# Fitting a helical minibinder to the sheet of a PepSY-like protein

The binder covers a stretch of β-sheet and its bordering loops on a beta-lactamase-inhibitor-like PepSY-like domain-containing protein from Bacteroidota. This surface presents several tyrosines, an isoleucine and a phenylalanine, with charged side chains among them. The 64-residue binder lays two helices across it.

Target sequence: MKKLLIIAAVISTLSAAATNTPEAVTDRVLKAFKETFREARDITWHNYPEYFQANFKQAEVQIRAQFSDDGTLLKTIRYYGEEQLLPNVVARLKKRYAGKEIYGVTETSSNDDVNFVINLRDEDHYYIVTSDVFGNLQQTDKFKRADK

Starting binder: QDPMDEIMRRYRRMFDDLAAEYREARKDAESPANQELMRRILKVMKQIAIDFGFHDALEAFLAE

Predicted starting complex, target first:
């Protein structure tokens, strides 16, 4: 339940009527973005009630970066597969979920806190598991797959 | 092949699979367990749509 509330809180940040207008983003936010993400490509901006979000690619990784209107980086969200996940987390996942595929990873970084949401699958199910950087795993959901 | 393209294909497959499970649970929607399952599935589907830009698919699903 509490992990579903974390997911729900992330979902609620996406309910706003986002606009893709660069002129709505403050100069402080644009400067902070350029200083932090020097190699960003394919940048789009989205305004939400509580933050400005840049969606972009850097080194072939899709990234979401959220800024306050004063240019403070509030959160970074990265999407990747098993190959970029911390090796200690991978090892613990393979021990607890032996034989299941690490299907996708969402990494969220904010205020020195890093959290991973890992989607695993086998023949019959998807599993949603959270982890911190130390590999403390908690399963938050299990769903059936289509066709099994 | 672009690794991000594979990630997006995986999440689209997961999105479609979750939609199928939702429709199955809806067949007995008076069950409190199925109501809770449908709520959990929809939250995950919404997040996947936001993360990977599957807004048209989500809107079509919600209109069912």
């Amino acid at each position: 339940m509490k992990k579903l509330l974390i997911i729900a809180a992330v979902i609620s940040t996406l309910s706003a009527a986002a606009t893709n207008t660069p002129e709505a983003v403050t100069d402080r936010v644009l400067k902070a973005f350029k200083e932090t993400f020097r190699e960003a490509r394919d940048i789009t901006w989205h305004n939400y009630p509580e933050y400005f979000q840049a969606n972009f690619k850097q080194a072939e990784v899709q990234i979401r970066a959220q800024f306050s209107d004063d240019g403070t980086l509030l959160k970074t969200i990265r999407y990747y597969g098993e190959e970029q996940l911390l090796p200690n987390v991978v090892a613990r996942l393979k021990k607890r979920y032996a034989g299941k595929e690490i299907y996708g990873v969402t990494e969220t970084s904010s205020n020195d806190d890093v959290n991973f949401v890992i989607n695993l699958r086998d023949e019959d199910h998807y599993y949603i598991v959270t982890s911190d950087v130390f590999g403390n795993l908690q399963q938050t959901d299990k769903f059936k797959r289509a066709d099994k | 092949q672009d690794p991000m393209d594979e990630i997006m294909r995986r999440y689209r497959r997961m999105f479609d699979d979750l939609a199928a499970e939702y429709r199955e649970a809806r067949k007995d929607a008076e069950s409190p367990a199925n109501q809770e399952l449908m709520r959990r599935i929809l939250k995950v589907m919404k997040q996947i749509a936001i993360d990977f830009g599957f807004h048209d698919a989500l809107e079509a699903f919600l209109a069912e």

Nothing here is measured in a lab: structures and outcomes alike come from a predictive model of the interface. Each mutant is built from and compared with the reference, the best design so far, which at first is the starting binder.

## Contacts across the sheet

D17V/R40I is much less likely to bind, by the model. In helix 1, binder Asp17 hydrogen-bonds to target Tyr126 and pairs with target Arg145, whereas valine keeps no steady contact. In helix 2, binder Arg40 pairs with target Asp141 and lies against target Phe143; isoleucine instead meets target Pro87 in a different pose. Losing both salt bridges may unseat the binder.

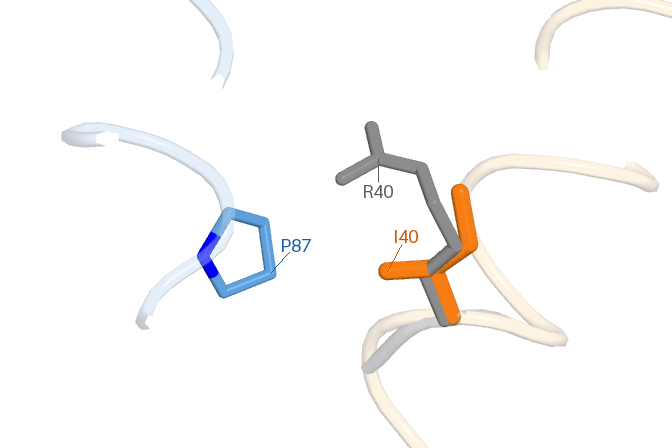
R40I beside target Pro87, with the old binder laid onto the new pose (old side chain gray, new orange, target blue). These views use one predicted model apiece and draw its polar contacts as dashes; the discussion ignores those that don't recur across predictions.

I41M/F52Q underperforms in silico. Methionine preserves binder Ile41's contact with target Phe143, but glutamine only grazes target Tyr79, where binder Phe52 rested. Lost ring packing in helix 2 is a plausible cause, though hydrogen bonds from helix 1 also rearrange.

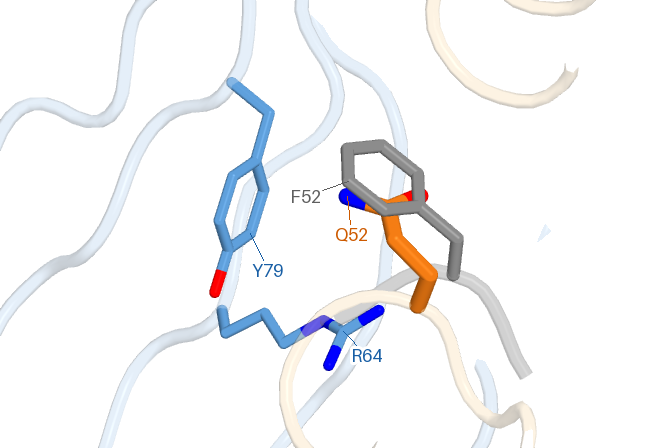
F52Q with target Arg64 and Tyr79.

With I7S/A20I, predicted affinity is lower. In helix 1, serine gives up binder Ile7's packing against target Tyr80, while the new Ile20 settles against target Ala146. The added contact apparently cannot replace the lost one.

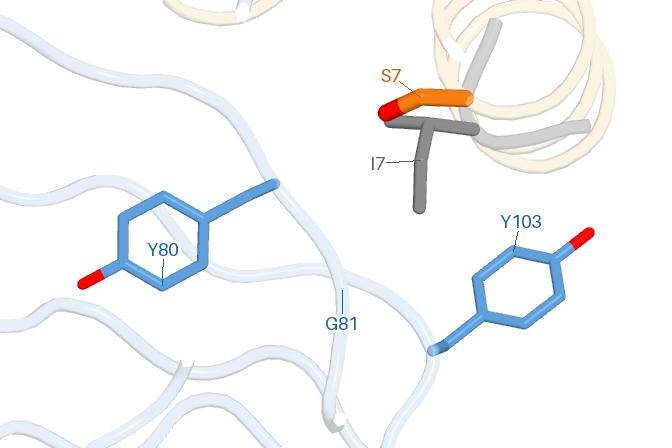
I7S near target Tyr80, Gly81 and Tyr103.

R13E/E21Q is predicted to be harmless but brings no gain, so the reference stays. Binder Arg13 sits near the like charges of target Arg121 and Arg145, and glutamate forms salt bridges with both. Binder Gln21 keeps Glu21's packing with target Lys144 but loses target Phe143. The effects may cancel, or both may be small.

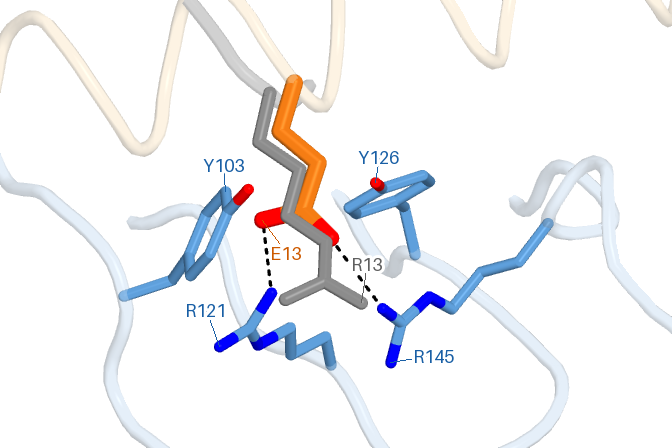
R13E among target Tyr103, Arg121, Tyr126 and Arg145.

## Around target Phe143 and Tyr79

L37I/D51E is predicted to be very harmful. In helix 2 of the reference, Leu37 touches target Phe143, while Asp51 hydrogen-bonds to target Tyr79 and, through its backbone, to target Arg64. The model cannot place the mutant reliably, so whether isoleucine's branching or glutamate's extra length matters more is unclear.

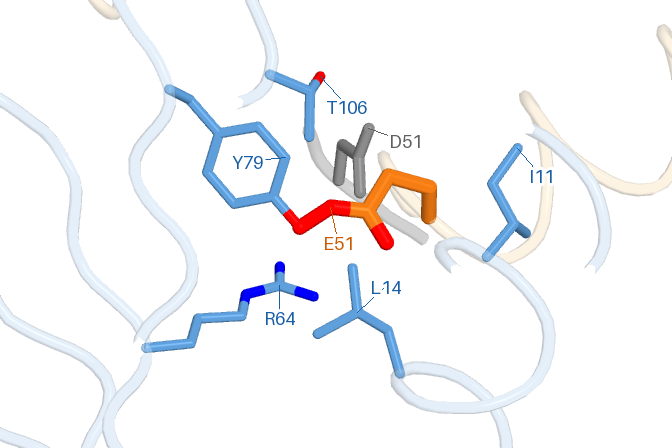
D51E with target residues including Arg64, Tyr79 and Thr106.

D17N/L18V underperforms by a wide margin in silico. Binder Asn17 gains hydrogen bonds to the target backbone but loses aspartate's salt bridge to target Arg145 and hydrogen bond to target Tyr126. Binder Val18 still touches target Phe143, as leucine did. Either the missing charge or the shorter hydrophobic side chain could be responsible.

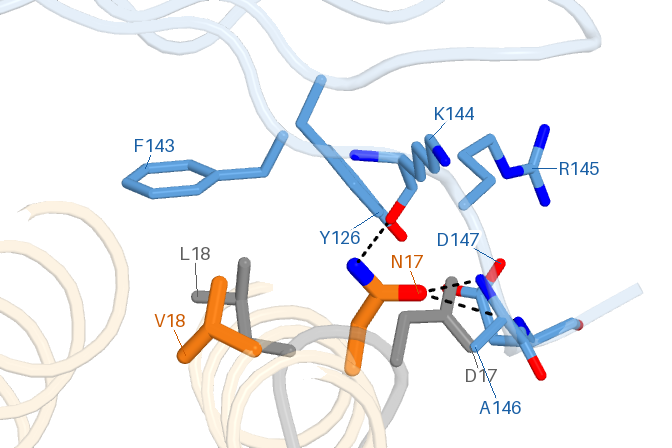
D17N/L18V beside target Tyr126 and the stretch from Phe143 to Asp147.

Predicted affinity is far lower for R40W/Q47L, which finds no dependable pose. Tryptophan cannot reproduce binder Arg40's salt bridge to target Asp141. Binder Gln47 has no lasting target contact to lose, so position 40 is the likelier cause.

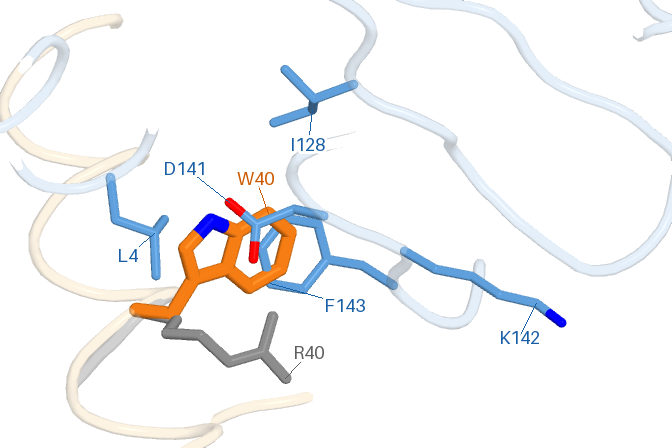
R40W, laid onto the reference pose, near target Ile128, Asp141 and Phe143.

By the model, L37F/D51N is far less likely to bind. Binder position 37 gains a bulky ring where leucine met target Phe143, and position 51, beside target Tyr79 in the reference, keeps its size but loses its charge. The placement is too uncertain for contacts to explain the drop.

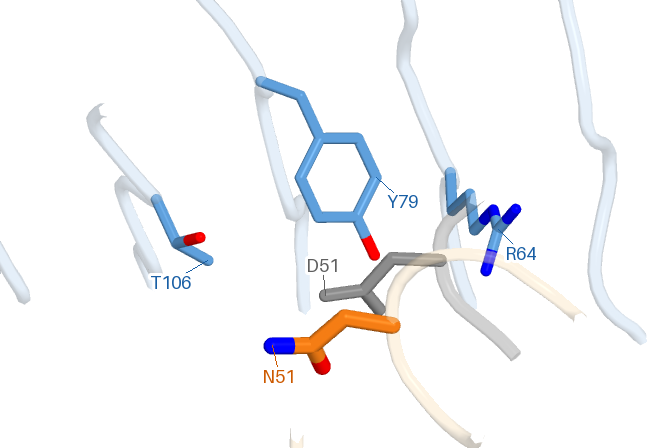
D51N with target Arg64, Tyr79 and Thr106.

M14I/D51T underperforms severely in silico, again without a trustworthy pose. Binder Met14 normally lies across target Asn119, Tyr126 and Ile128, and binder Asp51 bonds to target Tyr79. Both replacements are β-branched, which may suit neither these contacts nor the helices.

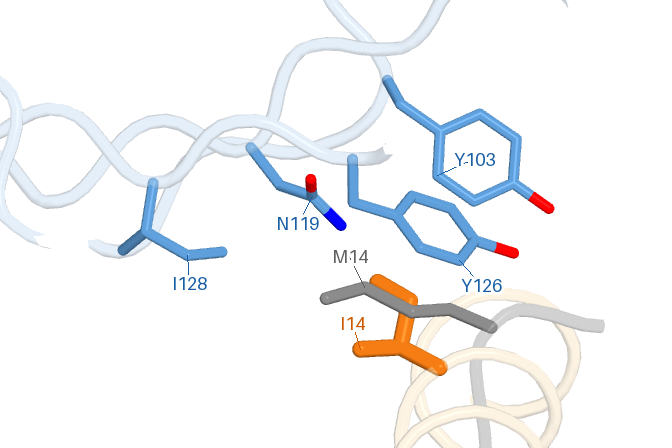
M14I among target Tyr103, Asn119, Tyr126 and Ile128.

## The binder's N-terminus and both helices

For D2N/L37I, predicted affinity is lower. Asparagine removes the binder loop's negative charge near target Glu60 but finds no partner, and binder Ile37 loses leucine's contact with target Phe143. The pose shifts and helix 1 sheds contacts, suggesting that lost packing outweighs any relief from repulsion.

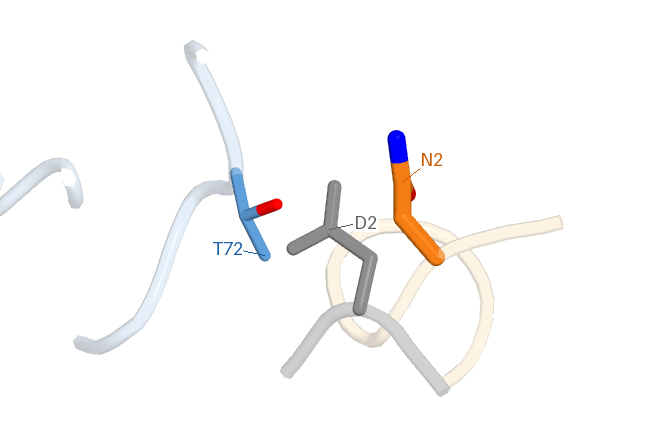
D2N near target Thr72, with the old binder laid onto the new pose.

R10I/V44A is predicted to be strongly harmful. Binder Arg10 pairs with target Glu101 and hydrogen-bonds to target Tyr103; isoleucine meets target Asp112 instead, in a shifted pose. Alanine abandons binder Val44's packing against target Ile128 and Phe143. Either loss could let the binder slide.

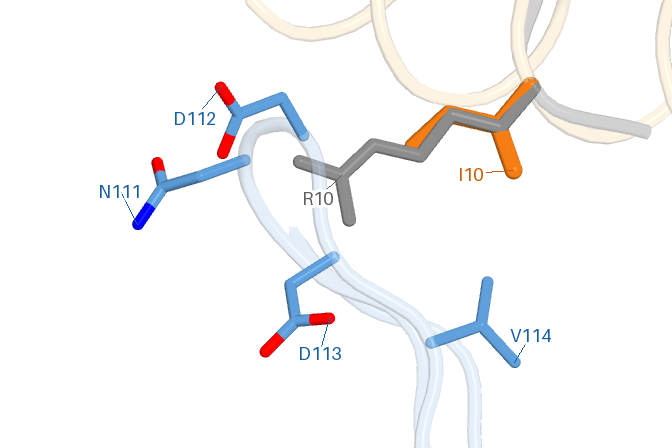
R10I near target Asn111 to Val114, with the old binder laid onto the new pose.

E21S/D51F is much less likely to bind, by the model. Binder Ser21 still hydrogen-bonds to the target backbone but no longer packs against target Phe143 and Lys144. Binder Phe51 touches target Tyr79 without aspartate's hydrogen bond to it. Lost packing at one site and lost polarity at the other may both contribute.

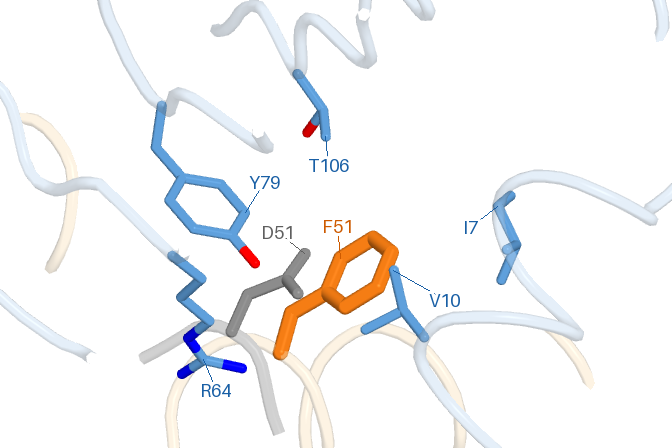
D51F with target Ile7, Val10, Arg64, Tyr79 and Thr106.

## The target strand from Asp141 to Lys144

E21L/K46R outperforms the reference in silico, and both substitutions are carried forward. Binder Leu21 gives up glutamate's backbone hydrogen bond but keeps the packing against target Phe143 and Lys144, whose ring and long aliphatic stem may suit a nonpolar neighbor. Binder Arg40 also gains a hydrogen bond to the backbone of target Lys142. Binder position 46 has no steady target contact before or after, which points toward leucine without isolating its effect.

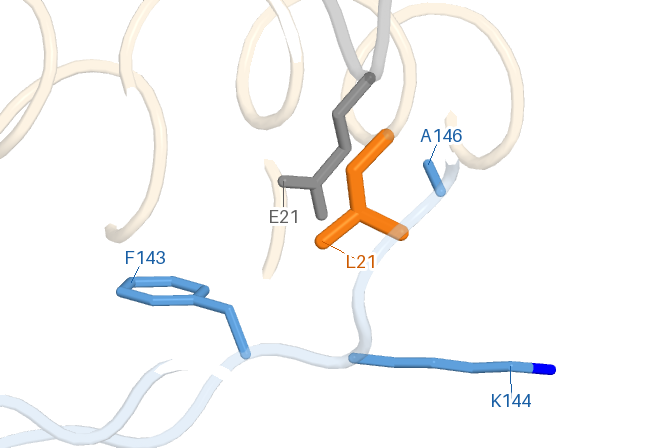
E21L beside target Phe143, Lys144 and Ala146.

R40F/V44W has far lower predicted affinity and no reliable placement. Phenylalanine cannot make binder Arg40's polar contacts with target Asp141 and Lys142, and tryptophan may overfill the space binder Val44 occupies against target Ile128 and Phe143.

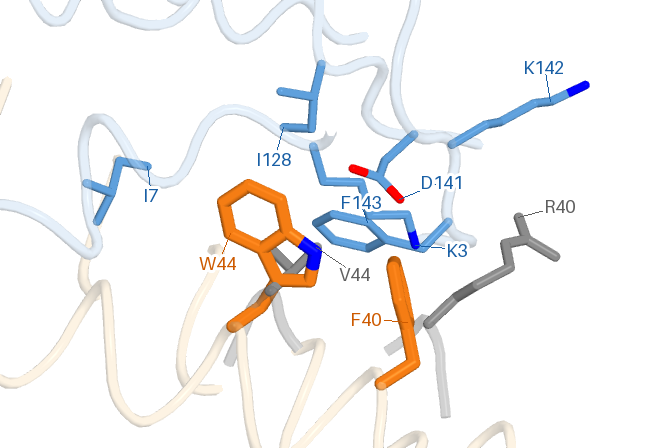
R40F/V44W with target residues including Ile128, Asp141, Lys142 and Phe143.

## Helix 1 and the surface around target Tyr103

P3K/R13H is predicted to be very harmful. Binder Pro3 only brushes target Glu60, and binder Arg13 faces two target arginines, so there seems little to lose. Yet the model cannot settle on a pose, a result the old contacts do not explain.

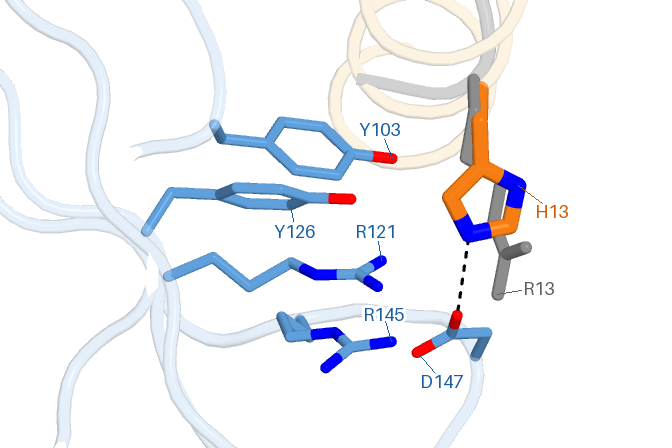
R13H among target Tyr103, Arg121, Tyr126, Arg145 and Asp147.

M4P/R13E greatly underperforms in silico. Proline keeps binder Met4's contacts with target Lys57 and Gln62 and adds target Glu60 and Val61, but loses target Tyr79. Binder Glu13 now hydrogen-bonds to target Tyr103 without pairing with the arginines, and binder Arg10 loses its salt bridge. Since R13E is tolerated alongside E21Q, proline reshaping the start of helix 1 is the likelier cause.

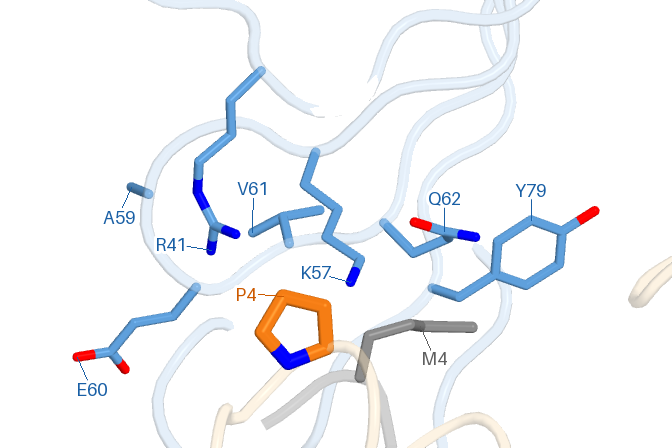
M4P with target residues including Lys57, Glu60, Val61, Gln62 and Tyr79.

R10A/F52H is more likely to bind, by the model, and becomes the reference. Binder Ala10 drops arginine's salt bridge and hydrogen bonds but still rests against target Tyr103. Binder Tyr11 now packs there too, while losing its hydrogen bonds to the target backbone. Binder His52 keeps phenylalanine's contact with target Tyr79. A smaller residue 10 may let helix 1 seat differently, though histidine could share the credit.

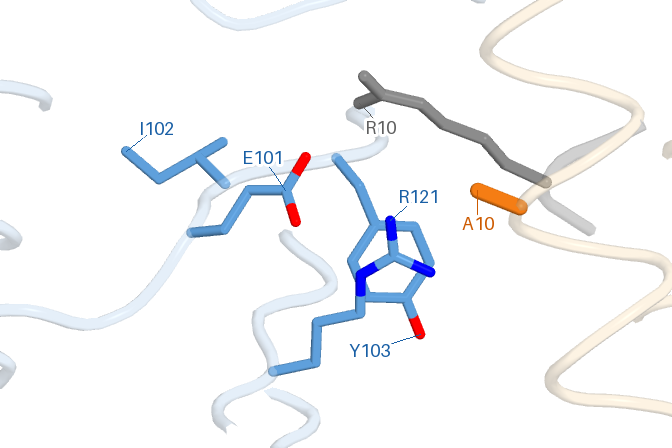
R10A beside target Glu101, Ile102, Tyr103 and Arg121.

With A10R/L21E, predicted affinity is much lower. Binder Arg10 recovers its bonds to target Glu101 and Tyr103, and binder Glu21 touches target Lys144 as leucine does. However, binder Tyr11 leaves target Tyr103, binder Met4 leaves target Tyr79, and binder Asp2 loses a salt bridge to target Lys57. Because K46R and F52H remain, the reference appears to depend on its Ala10, its Leu21 or both.

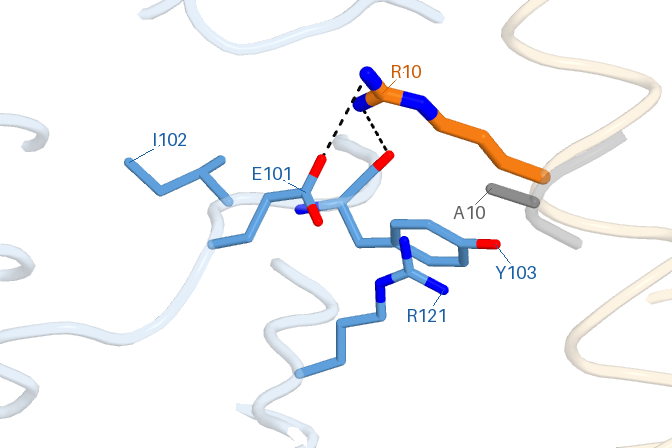
A10R beside target Glu101, Ile102, Tyr103 and Arg121.

## The whole interface

The best design carries R10A/E21L/K46R/F52H. It far outperforms the starting binder in silico, and its interface is predicted with confidence.

Final binder: QDPMDEIMRAYRRMFDDLAALYREARKDAESPANQELMRRILKVMRQIAIDHGFHDALEAFLAE

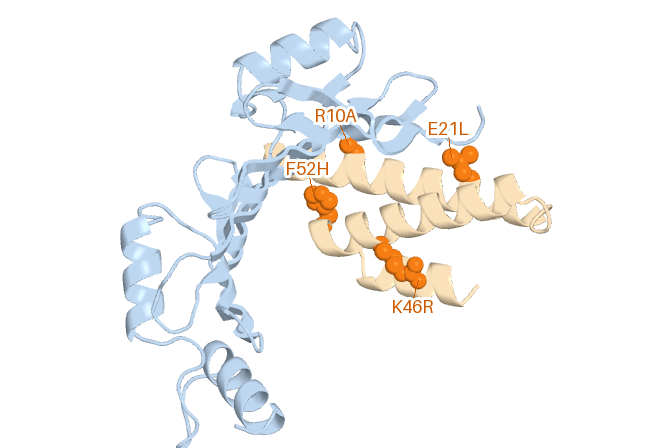
The final complex, with the target pale blue, the binder pale orange and side chains that differ from the start as orange spheres.

The predictions favor a binder that covers target Tyr126, Ile128 and Phe143 with moderately sized hydrophobic side chains, here Met14, Leu18, Leu37, Ile41 and Val44. Toward the other end, they favor binder Met4 and Ile7 against target Tyr79 and Tyr80, with a ring at binder position 52. A small residue at binder position 10 together with a nonpolar one at 21 fares better than the charged pair, despite making fewer polar contacts.

The predictions also favor keeping three charged binder residues: Asp17 for target Tyr126 and Arg145, Arg40 for target Asp141, and Asp51 for target Tyr79 and Arg64. Every mutant that replaces one has far lower predicted affinity, though always alongside a second substitution. With that same caution, the model argues against large aromatics at binder positions 37, 40 and 44, against shrinking the hydrophobic contacts at 7, 18 and 44, and against proline at 4.